Designing a minibinder against precorrin-6A synthase

The target is precorrin-6A synthase (deacetylating) from Actinomycetota: MREGSYQEDVRSWHGQRLDLYEGLIADELADGEVGAFLVWGDPALYDSTLRILDQVAERGAVEFQVEVVPGISSVQVLAARFRIALHGIGAPVHITTGRLLAAEGWPPGAGDVIVMLDGSCAFTTVDPEGVDLYWGAYLGTPDEILVSGPLAQVSDEVQRVRAEARERKGWMFDTYLLRRRVD

The starting design is a 66-residue minibinder: NDDDDIIKIIIVSSIEHYKFLEYAFKNNYDVVIKRIDKKGEIIVIYSSKPKKEKMSYEEAIEELSQ

The two are predicted to dock like this:
């Protein structure tokens, strides 16, 4: 089990970000100036920026006011591009990460699974029978890429497209929906 | 005014960042973009005060398009 090592890595990453954000604010911003942290996806979904900034403020070394601008998340753009709802009538919204999907499998009782923060194409760990994939990279930007279809048919294409895009840009931001077909 | 005496931090989805960039240039703020890592985690500084590292609109668009 590497759970302890994972938690240590997360805490180290968090502490490094805390020092980094504090230093950036202290060194780069003066009274009356505005800094904007641009986060991938929605600030409310699987993002640590607000939590880290709260801790910087608690330290008291720099003084600032925080605002969060609500907007259209990558999940909403995905749904709009494919003209789909994210869930069935009266059904829960299941949003998870690539790591959790790969480690824990398909969420119990879920017909629709939204996956964010995927570093390794976690859809490849899913039994593809009866599953559709709706995949988007760089959603809402000029570099947007969209692929959808039965998971068994499009999995290889998505892996190739994702790898090529990541190599070209130096980073990858994708969001996708896995949907079990119901007959 | 009184808002000029405090640092303001805005947290915004990258999908919305073009709006903030347009606002800054329309209002003659100097813009500096700092990239934290390759994942595109970015801080954008909008200042009514002069910045040596300020970017042109085209430079800022190119930086955010990576």
């Amino acid at each position: 089990m590497r759970e302890g090592s994972y938690q240590e890595d997360v805490r180290s990453w968090h502490g490094q970000r805390l020092d980094l954000y504090e230093g950036l604010i202290a060194d780069e911003l003066a009274d009356g100036e505005v800094g904007a942290f641009l986060v991938w996806g929605d600030p409310a979904l699987y993002d640590s920026t607000l939590r880290i900034l709260d801790q910087v403020a608690e330290r008291g070394a720099v003084e600032f006011q925080v605002e969060v601008v609500p907007g259209i998340s990558s999940v909403q753009v995905l749904a709009a591009r494919f003209r789909i709802a994210l869930h069935g009538i009266g059904a829960p919204v299941h949003i998870t990460t690539g790591r959790l999907l790969a480690a824990e499998g398909w969420p119990p009782g879920a017909g629709d699974v939204i996956v964010m923060l995927d570093g390794s194409c976690a859809f490849t760990t899913v039994d593809p029978e009866g599953v559709d994939l709706y995949w988007g990279a760089y959603l809402g930007t000029p570099d947007e890429i969209l692929v959808s279809g039965p998971l068994a048919q499009v999995s290889d294409e998505v892996q190739r497209v994702r790898a090529e895009a990541r190599e070209r840009k130096g980073w990858m931001f994708d969001t996708y929906l896995l949907r079990r077909r119901v007959d | 005014n009184d808002d000029d005496d405090i640092i303001k931090i805005i947290i915004v989805s990258s999908i919305e960042h073009y709006k903030f960039l347009e606002y800054a240039f329309k209002n003659n703020y100097d813009v500096v973009i700092k990239r934290i890592d390759k994942k595109g985690e970015i801080i954008v500084i909008y200042s009514s005060k002069p910045k040596k590292e300020k970017m042109s609109y085209e430079e800022a668009i190119e930086e955010l398009s990576q």

The site centers on two target strands, Val34 to Leu38 and Gln65 to Val68, with neighboring helices and loops. The binder's first strand forms backbone hydrogen bonds with both, and its third strand also pairs with the Val34 strand. Its first helix lies near target Trp40 and Ile72.

Nothing here has been made or tested: structures and binding effects alike are computed. Each variant carries substitutions in the best binder so far, called the reference, and is compared with it.

1. Does V44Y make binding stronger or weaker? Prediction: neither, it is about equal. In the binder's third strand, Val44 rests on target Leu38 and forms a backbone hydrogen bond with target Ala36. Tyrosine keeps the packing but loses the bond, and its ring finds no new partner. The starting design remains the reference.

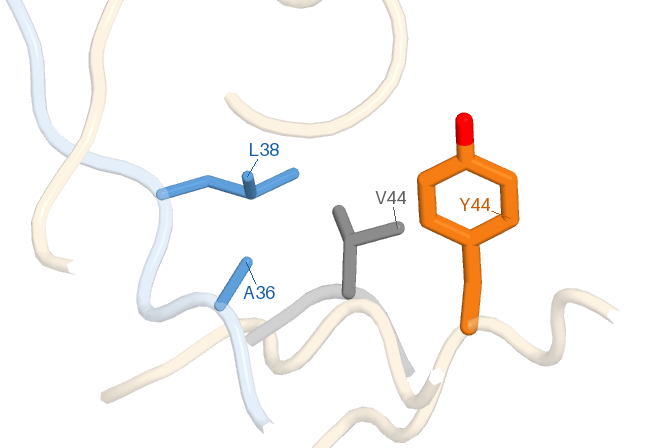
V44Y beside target Ala36 and Leu38, with the old side chain gray, the new one orange and the target's residues blue. Dashes in these pictures mark polar contacts in a single prediction; the description keeps to bonds found in a majority of the models.

2. If we make I10Y, do we lose affinity? Prediction: no, we gain it. Ile10, in the binder's first strand, covers target Val34 and Ala36. Tyrosine keeps these contacts and the backbone pairing, and also reaches target Glu67 and Val69. A ring broad enough to span both target strands plausibly explains the gain. I10Y is carried forward.

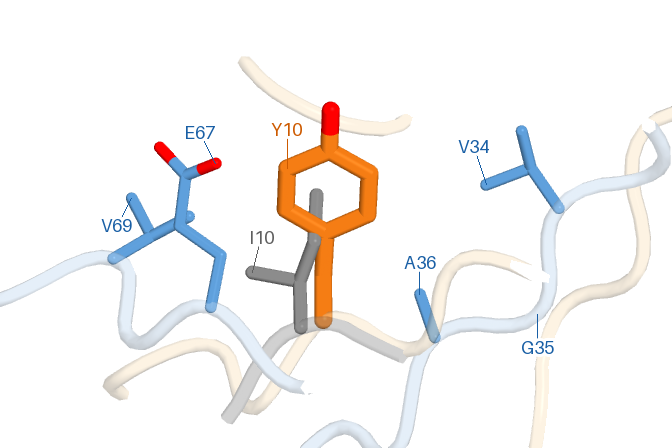
I10Y with target Val34, Ala36, Glu67 and Val69.

3. Would a variant with I6M, S14R and K39I bind more weakly than the reference, or more strongly? Prediction: probably neither, roughly equal. Binder Met6 adds contact with target Glu63. At the start of the first helix, Arg14 reaches target Leu38 and Trp171 but gives up serine's hydrogen bonds to target Gly41. Loop position 39 trades target Trp171 for Trp13 and Arg17. Gains and losses may cancel, and the reference stays.

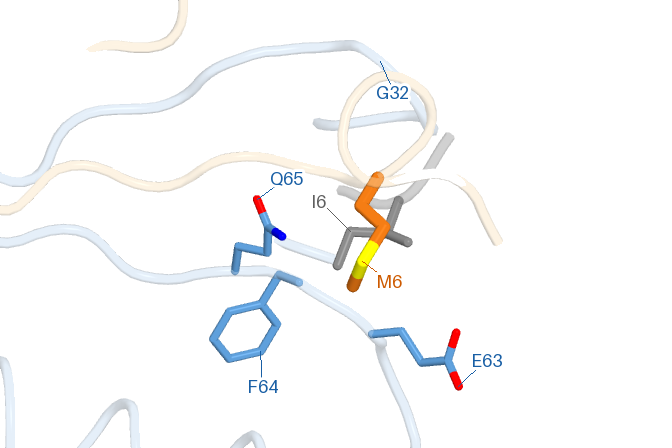
I6M with target Gly32, Glu63, Phe64 and Gln65.

4. Could E41Y cost the binder some of its grip? Prediction: no, the grip stays about as before. Third-strand Glu41 has a salt bridge to target Arg17 and a hydrogen bond to target Tyr21, whereas tyrosine only grazes target Leu38. Those polar contacts seem dispensable, perhaps because they barely repay the cost of stripping water from a charge. The reference is unchanged.

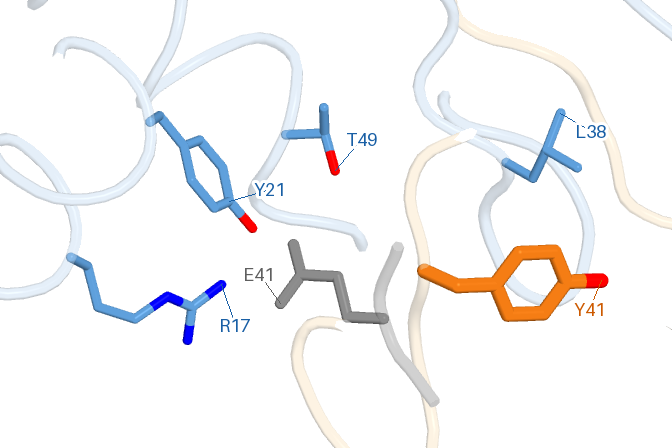
E41Y with target Arg17, Tyr21, Leu38 and Thr49.

5. Is stronger or weaker the word for I9F? Prediction: weaker. First-strand Ile9 sits against target Ile25, Gly35, Phe37 and Phe64. Phenylalanine keeps them all and adds target Leu29, but binder Tyr10 loses target Ala36. The ring may crowd a space better suited to isoleucine, a natural strand former. Ile9 stays.

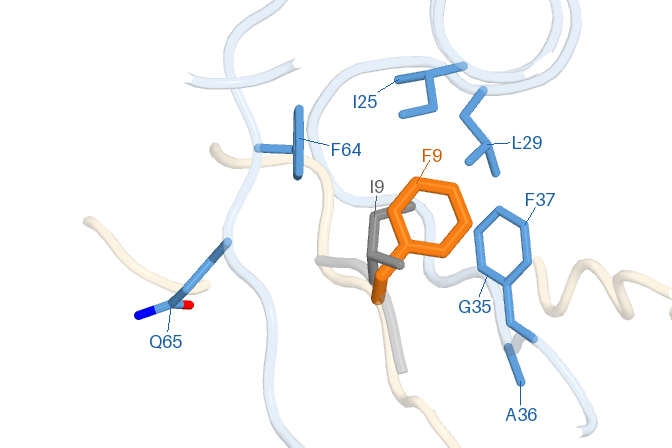
I9F among target Ile25, Leu29, Phe37 and Phe64.

6. Do we lose affinity with S13P, I15L and K39F? Prediction: no, affinity rises. Just before the binder's first helix, Pro13 replaces serine's hydrogen bonds to target Val69 and Gly71 with packing on target Pro43 and Val69. Leu15 keeps target Ile72 and adds Gly140, while Phe39 leaves target Trp171 for Trp13, Arg17 and Leu20. Extra nonpolar contact and a stiffer loop could both help, though the credit cannot be divided. All three enter the reference.

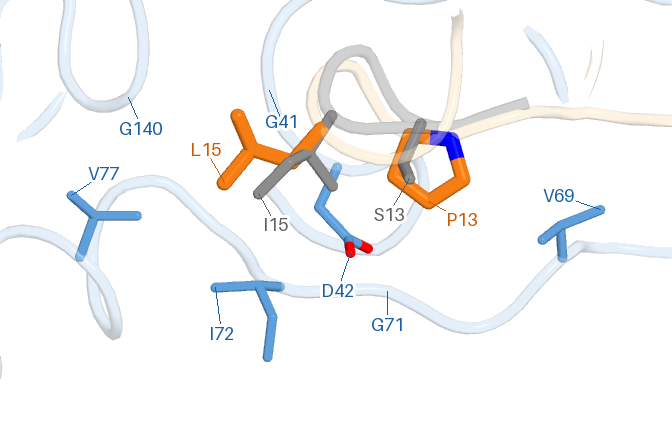
S13P and I15L with target Asp42, Val69, Ile72 and Gly140.

7. Would G40I, E41Y and V44Y together bind more weakly than the reference, or more strongly? Prediction: more strongly, most likely. Ile40, like the glycine before it, has only glancing contacts. Tyr41 drops glutamate's polar contacts, along with an unfavorable approach to target Asp47, and takes over binder Ile42's backbone bond to target Leu38. Tyr44 moves from target Ala36 and Leu38 to Leu24, Glu28 and Leu29, hydrogen-bonding to the Leu24 backbone.

The third strand appears to slide by one residue, turning Tyr44 toward a target helix. Neither tyrosine helps alone in earlier references, so the benefit may depend on the combination. All three are kept.

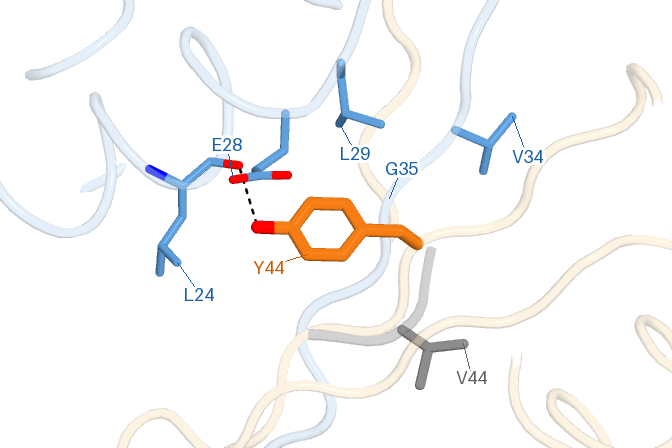
V44Y with target Leu24, Glu28 and Leu29, the old binder laid onto the new pose.

8. Could P13N, I42L and Y46M loosen the binder's hold? Prediction: yes, it loosens greatly. Asn13 hydrogen-bonds to target Gly41, Asp42, Val69 and Ile72 but loses proline's packing on target Pro43 and Val69. Leu42 keeps target Leu24 and Phe37 and adds Ala36, while Met46 only brushes target Glu33, where tyrosine packs. The new bonds apparently cannot offset the other changes, though no single substitution can be blamed. The variant is dropped.

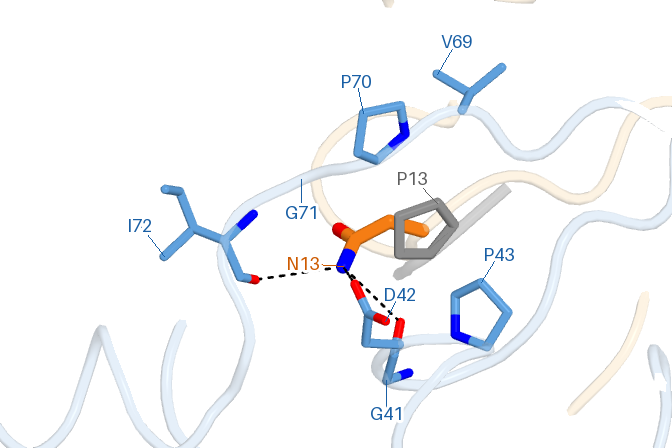
P13N with target Gly41, Asp42, Pro43, Val69 and Ile72.

9. Which word fits binding with L15F, stronger or weaker? Prediction: neither, about equal. Leu15, in the binder's first helix, touches target Ile72 and Gly140. The ring extends to target Ser73 and Val77, but binder Ser14 trades packing on target Trp40 for Gly41. There seems to be room for bulk here without a reward for it, so Leu15 stays.

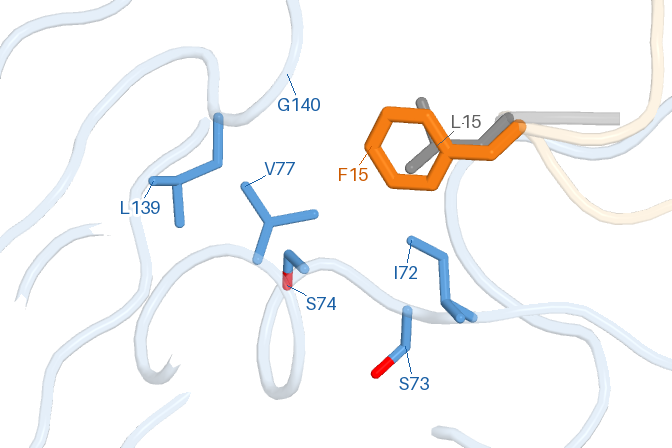
L15F with target Ile72, Ser73, Val77 and Gly140.

10. If we combine L15F, I40G and Y41P, do we lose affinity? Prediction: yes, affinity falls. Phe15 again reaches target Val77, and since it is neutral alone, suspicion falls on the other two. Gly40 adds flexibility and scarcely meets the target. Pro41 rests on target Phe37 but has no backbone NH to donate, and the bond to target Leu38 returns to binder Ile42. This may partly undo the strand's slide. The reference stands.

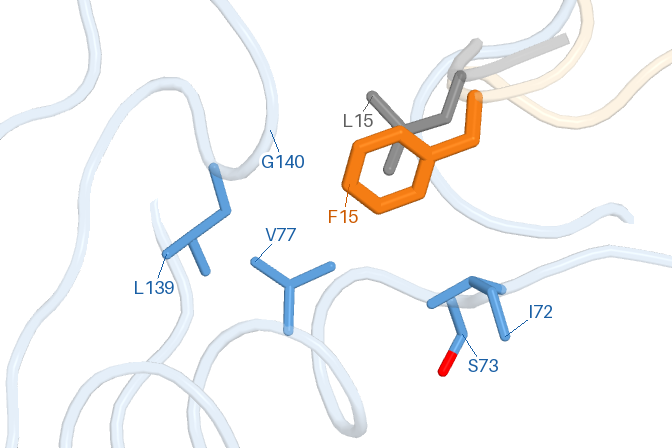
L15F with target Ile72, Val77 and Gly140.

11. Would I43L bind more weakly than the reference, or more strongly? Prediction: more strongly, most likely. Third-strand Ile43 now holds the backbone bond to target Ala36 and packs against target Leu38. Leucine keeps both and packs on Ala36 as well. Branching one carbon farther from the backbone probably fits this surface more closely. I43L joins the reference.

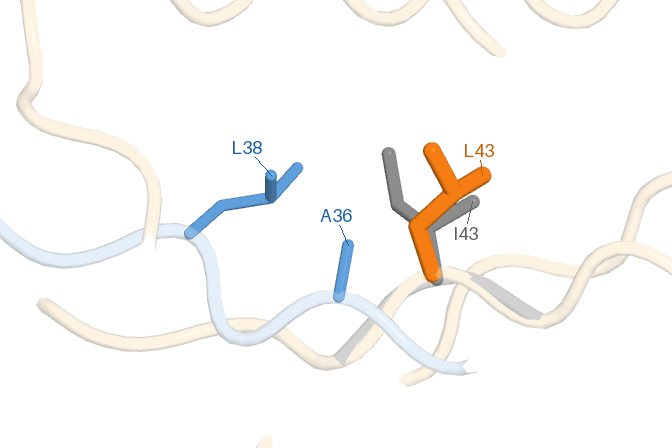
I43L with target Ala36 and Leu38.

12. Could D5Y, Y10R and S47Q cost the binder some grip? Prediction: yes, the grip loosens. In the binder's loops, Tyr5 gains a backbone bond to target Gly32, and Gln47 only skims target Gly32 and Glu33. Arg10 forms a salt bridge with target Glu67 but leaves Val34, and binder Leu43 loses target Ala36. A charge may be a poor exchange for tyrosine's cover of this nonpolar patch, although Y10R is not tried alone. None is kept.

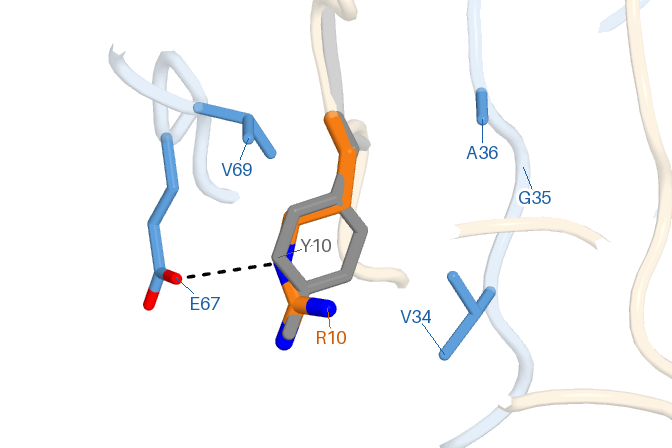
Y10R with target Val34, Ala36 and Glu67.

13. Stronger or weaker: how does a variant with I7T, L15F and F39M bind? Prediction: weaker. Just before the first strand, the smaller, polar Thr7 hydrogen-bonds to the backbone of target Ala30 but loses isoleucine's packing on target Ile25 and Ala30. Met39 abandons target Trp40 and Trp171, against which Phe39 now lies. Phe15 adds contacts and is neutral on its own earlier, so lost packing at 7, 39 or both is the likelier cause. The reference holds.

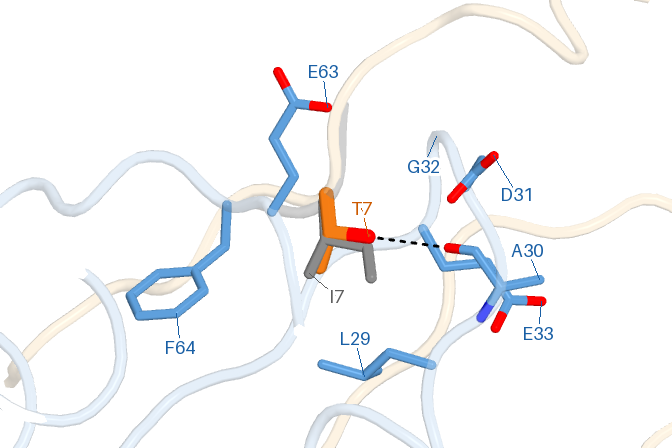
I7T with target Leu29, Ala30 and Phe64.

14. If we make Y10L, F39K and Y46F, do we lose affinity? Prediction: yes, it falls sharply. Leu10 keeps the same target partners as tyrosine, but Lys39 has no lasting contact in place of phenylalanine's with the target tryptophans. Phe46 moves from target Glu33 to Val34, and binder Tyr41 loses its backbone bond to target Leu38. The loop and third strand seem disturbed, though the three effects cannot be separated. The variant is set aside.

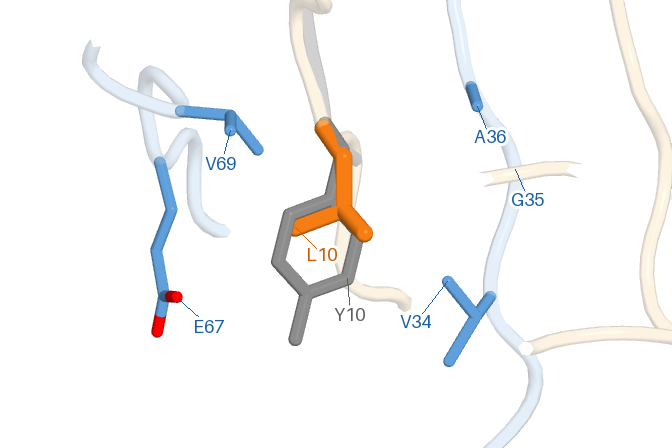
Y10L with target Val34, Ala36 and Glu67.

15. Would K34S, L43N and Y44Q bind more weakly than the reference, or more strongly? Prediction: much more weakly, most likely. In the second strand, Ser34 loses lysine's salt bridge to target Glu28. Asn43 gives up target Ala36 and Leu38, Gln44 retains none of tyrosine's hold on target Leu24, Glu28 and Leu29, and the binder shifts position. Polar side chains probably suit these largely greasy surfaces poorly. All three are discarded.

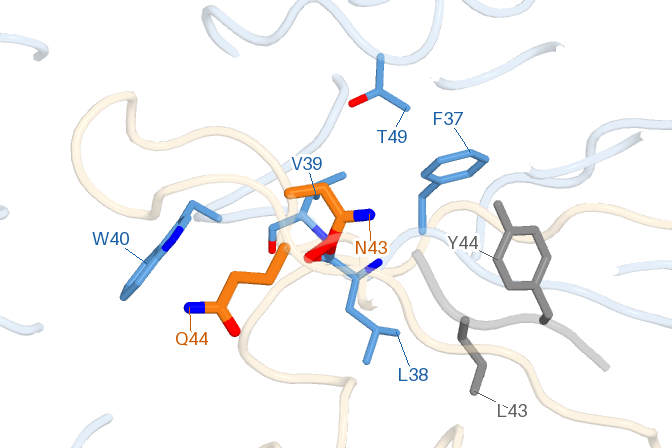
L43N and Y44Q with target Phe37, Leu38, Val39 and Trp40, the old binder laid onto the new pose.

16. Could Y23E weaken the binder's grip? Prediction: yes, by a wide margin. Neither side chain at this first-helix position has lasting contact with the target. Elsewhere, binder Glu16 loses target Val69 and binder Lys34 loses its salt bridge to target Glu28. Direct contacts do not explain the drop; tyrosine may support the binder's own fold. Tyr23 stays.

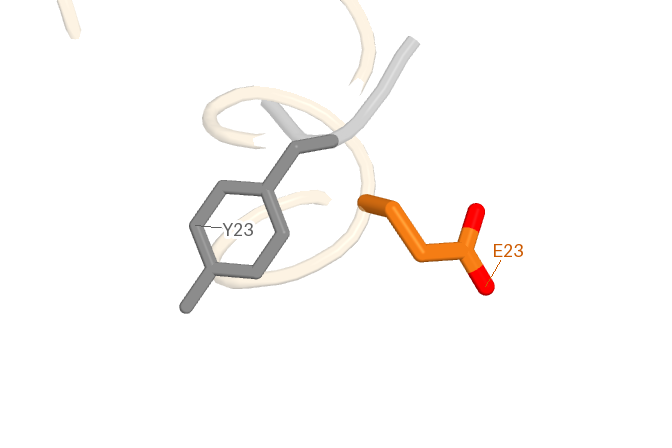
Y23E, with no target residue close enough to draw.

17. Does P50S leave binding stronger or weaker? Prediction: stronger. Pro50, in the loop after the third strand, has no regular target partner, and serine merely grazes target Glu33. However, binder Ser47 gains a backbone hydrogen bond to Glu33, binder Tyr46 reaches target Leu29, and binder Phe39 meets target Phe173 while losing its backbone bond to Trp40. The benefit looks indirect, perhaps from a loop that is freer to settle. P50S is kept.

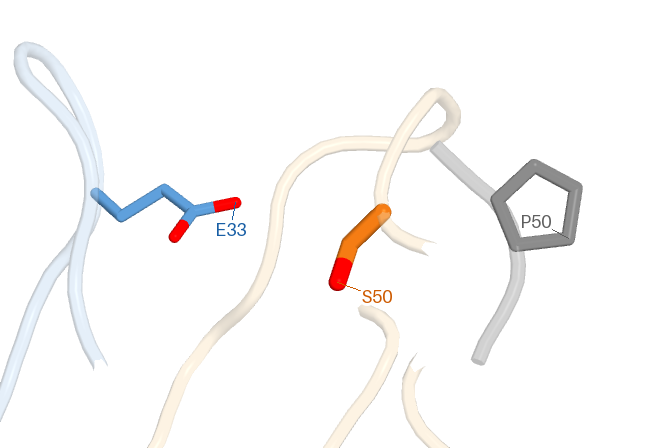
P50S near target Glu33, the old binder laid onto the new pose.

This last variant is the best overall, carrying I10Y, S13P, I15L, K39F, G40I, E41Y, I43L, V44Y and P50S. Its interface is modelled with confidence, and its predicted binding is far better than the starting design's.

The final sequence: NDDDDIIKIYIVPSLEHYKFLEYAFKNNYDVVIKRIDKFIYILYIYSSKSKKEKMSYEEAIEELSQ

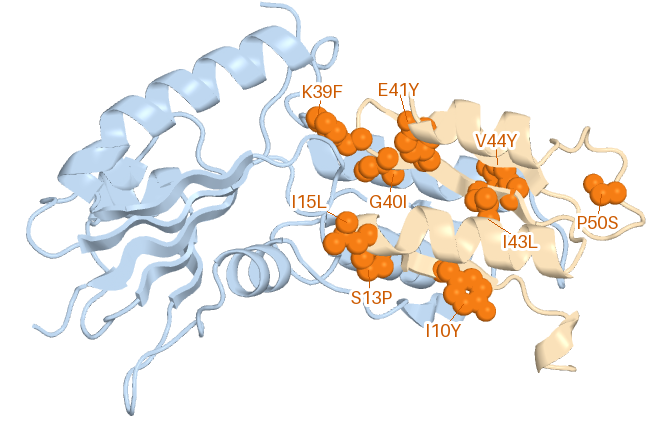
The whole final complex, target pale blue and binder pale orange, with side chains that differ from the start as orange spheres.

What does this target want from a binder? The predictions favor backbone pairing through the binder's first and third strands, backed by well-fitted nonpolar side chains. In and just before the first strand, that means isoleucine at 7, 9 and 11, facing target residues such as Ile25, Phe64 and Leu50, and tyrosine at 10, spanning target Val34, Ala36 and Glu67. In the third strand, they favor leucine at 43 over target Ala36 and Leu38. As a set, they also favor Ile40, Tyr41 and Tyr44, the last lying on target Leu24 and Leu29.

Around this core, the preferred designs have proline at 13 against target Pro43, leucine or phenylalanine at 15 against target Ile72, and phenylalanine at 39 near target Trp171, although 13 and 39 are never changed alone. Away from close contact, tyrosine at 23 and serine at 50 are favored.

The predictions argue against phenylalanine at 9 and glutamate at 23. With less certainty, because these changes come in groups, they also argue against proline at 41 and against trading the packing side chains at 7, 10, 13, 39, 43 and 44 for polar ones, even when a new hydrogen bond or salt bridge is on offer.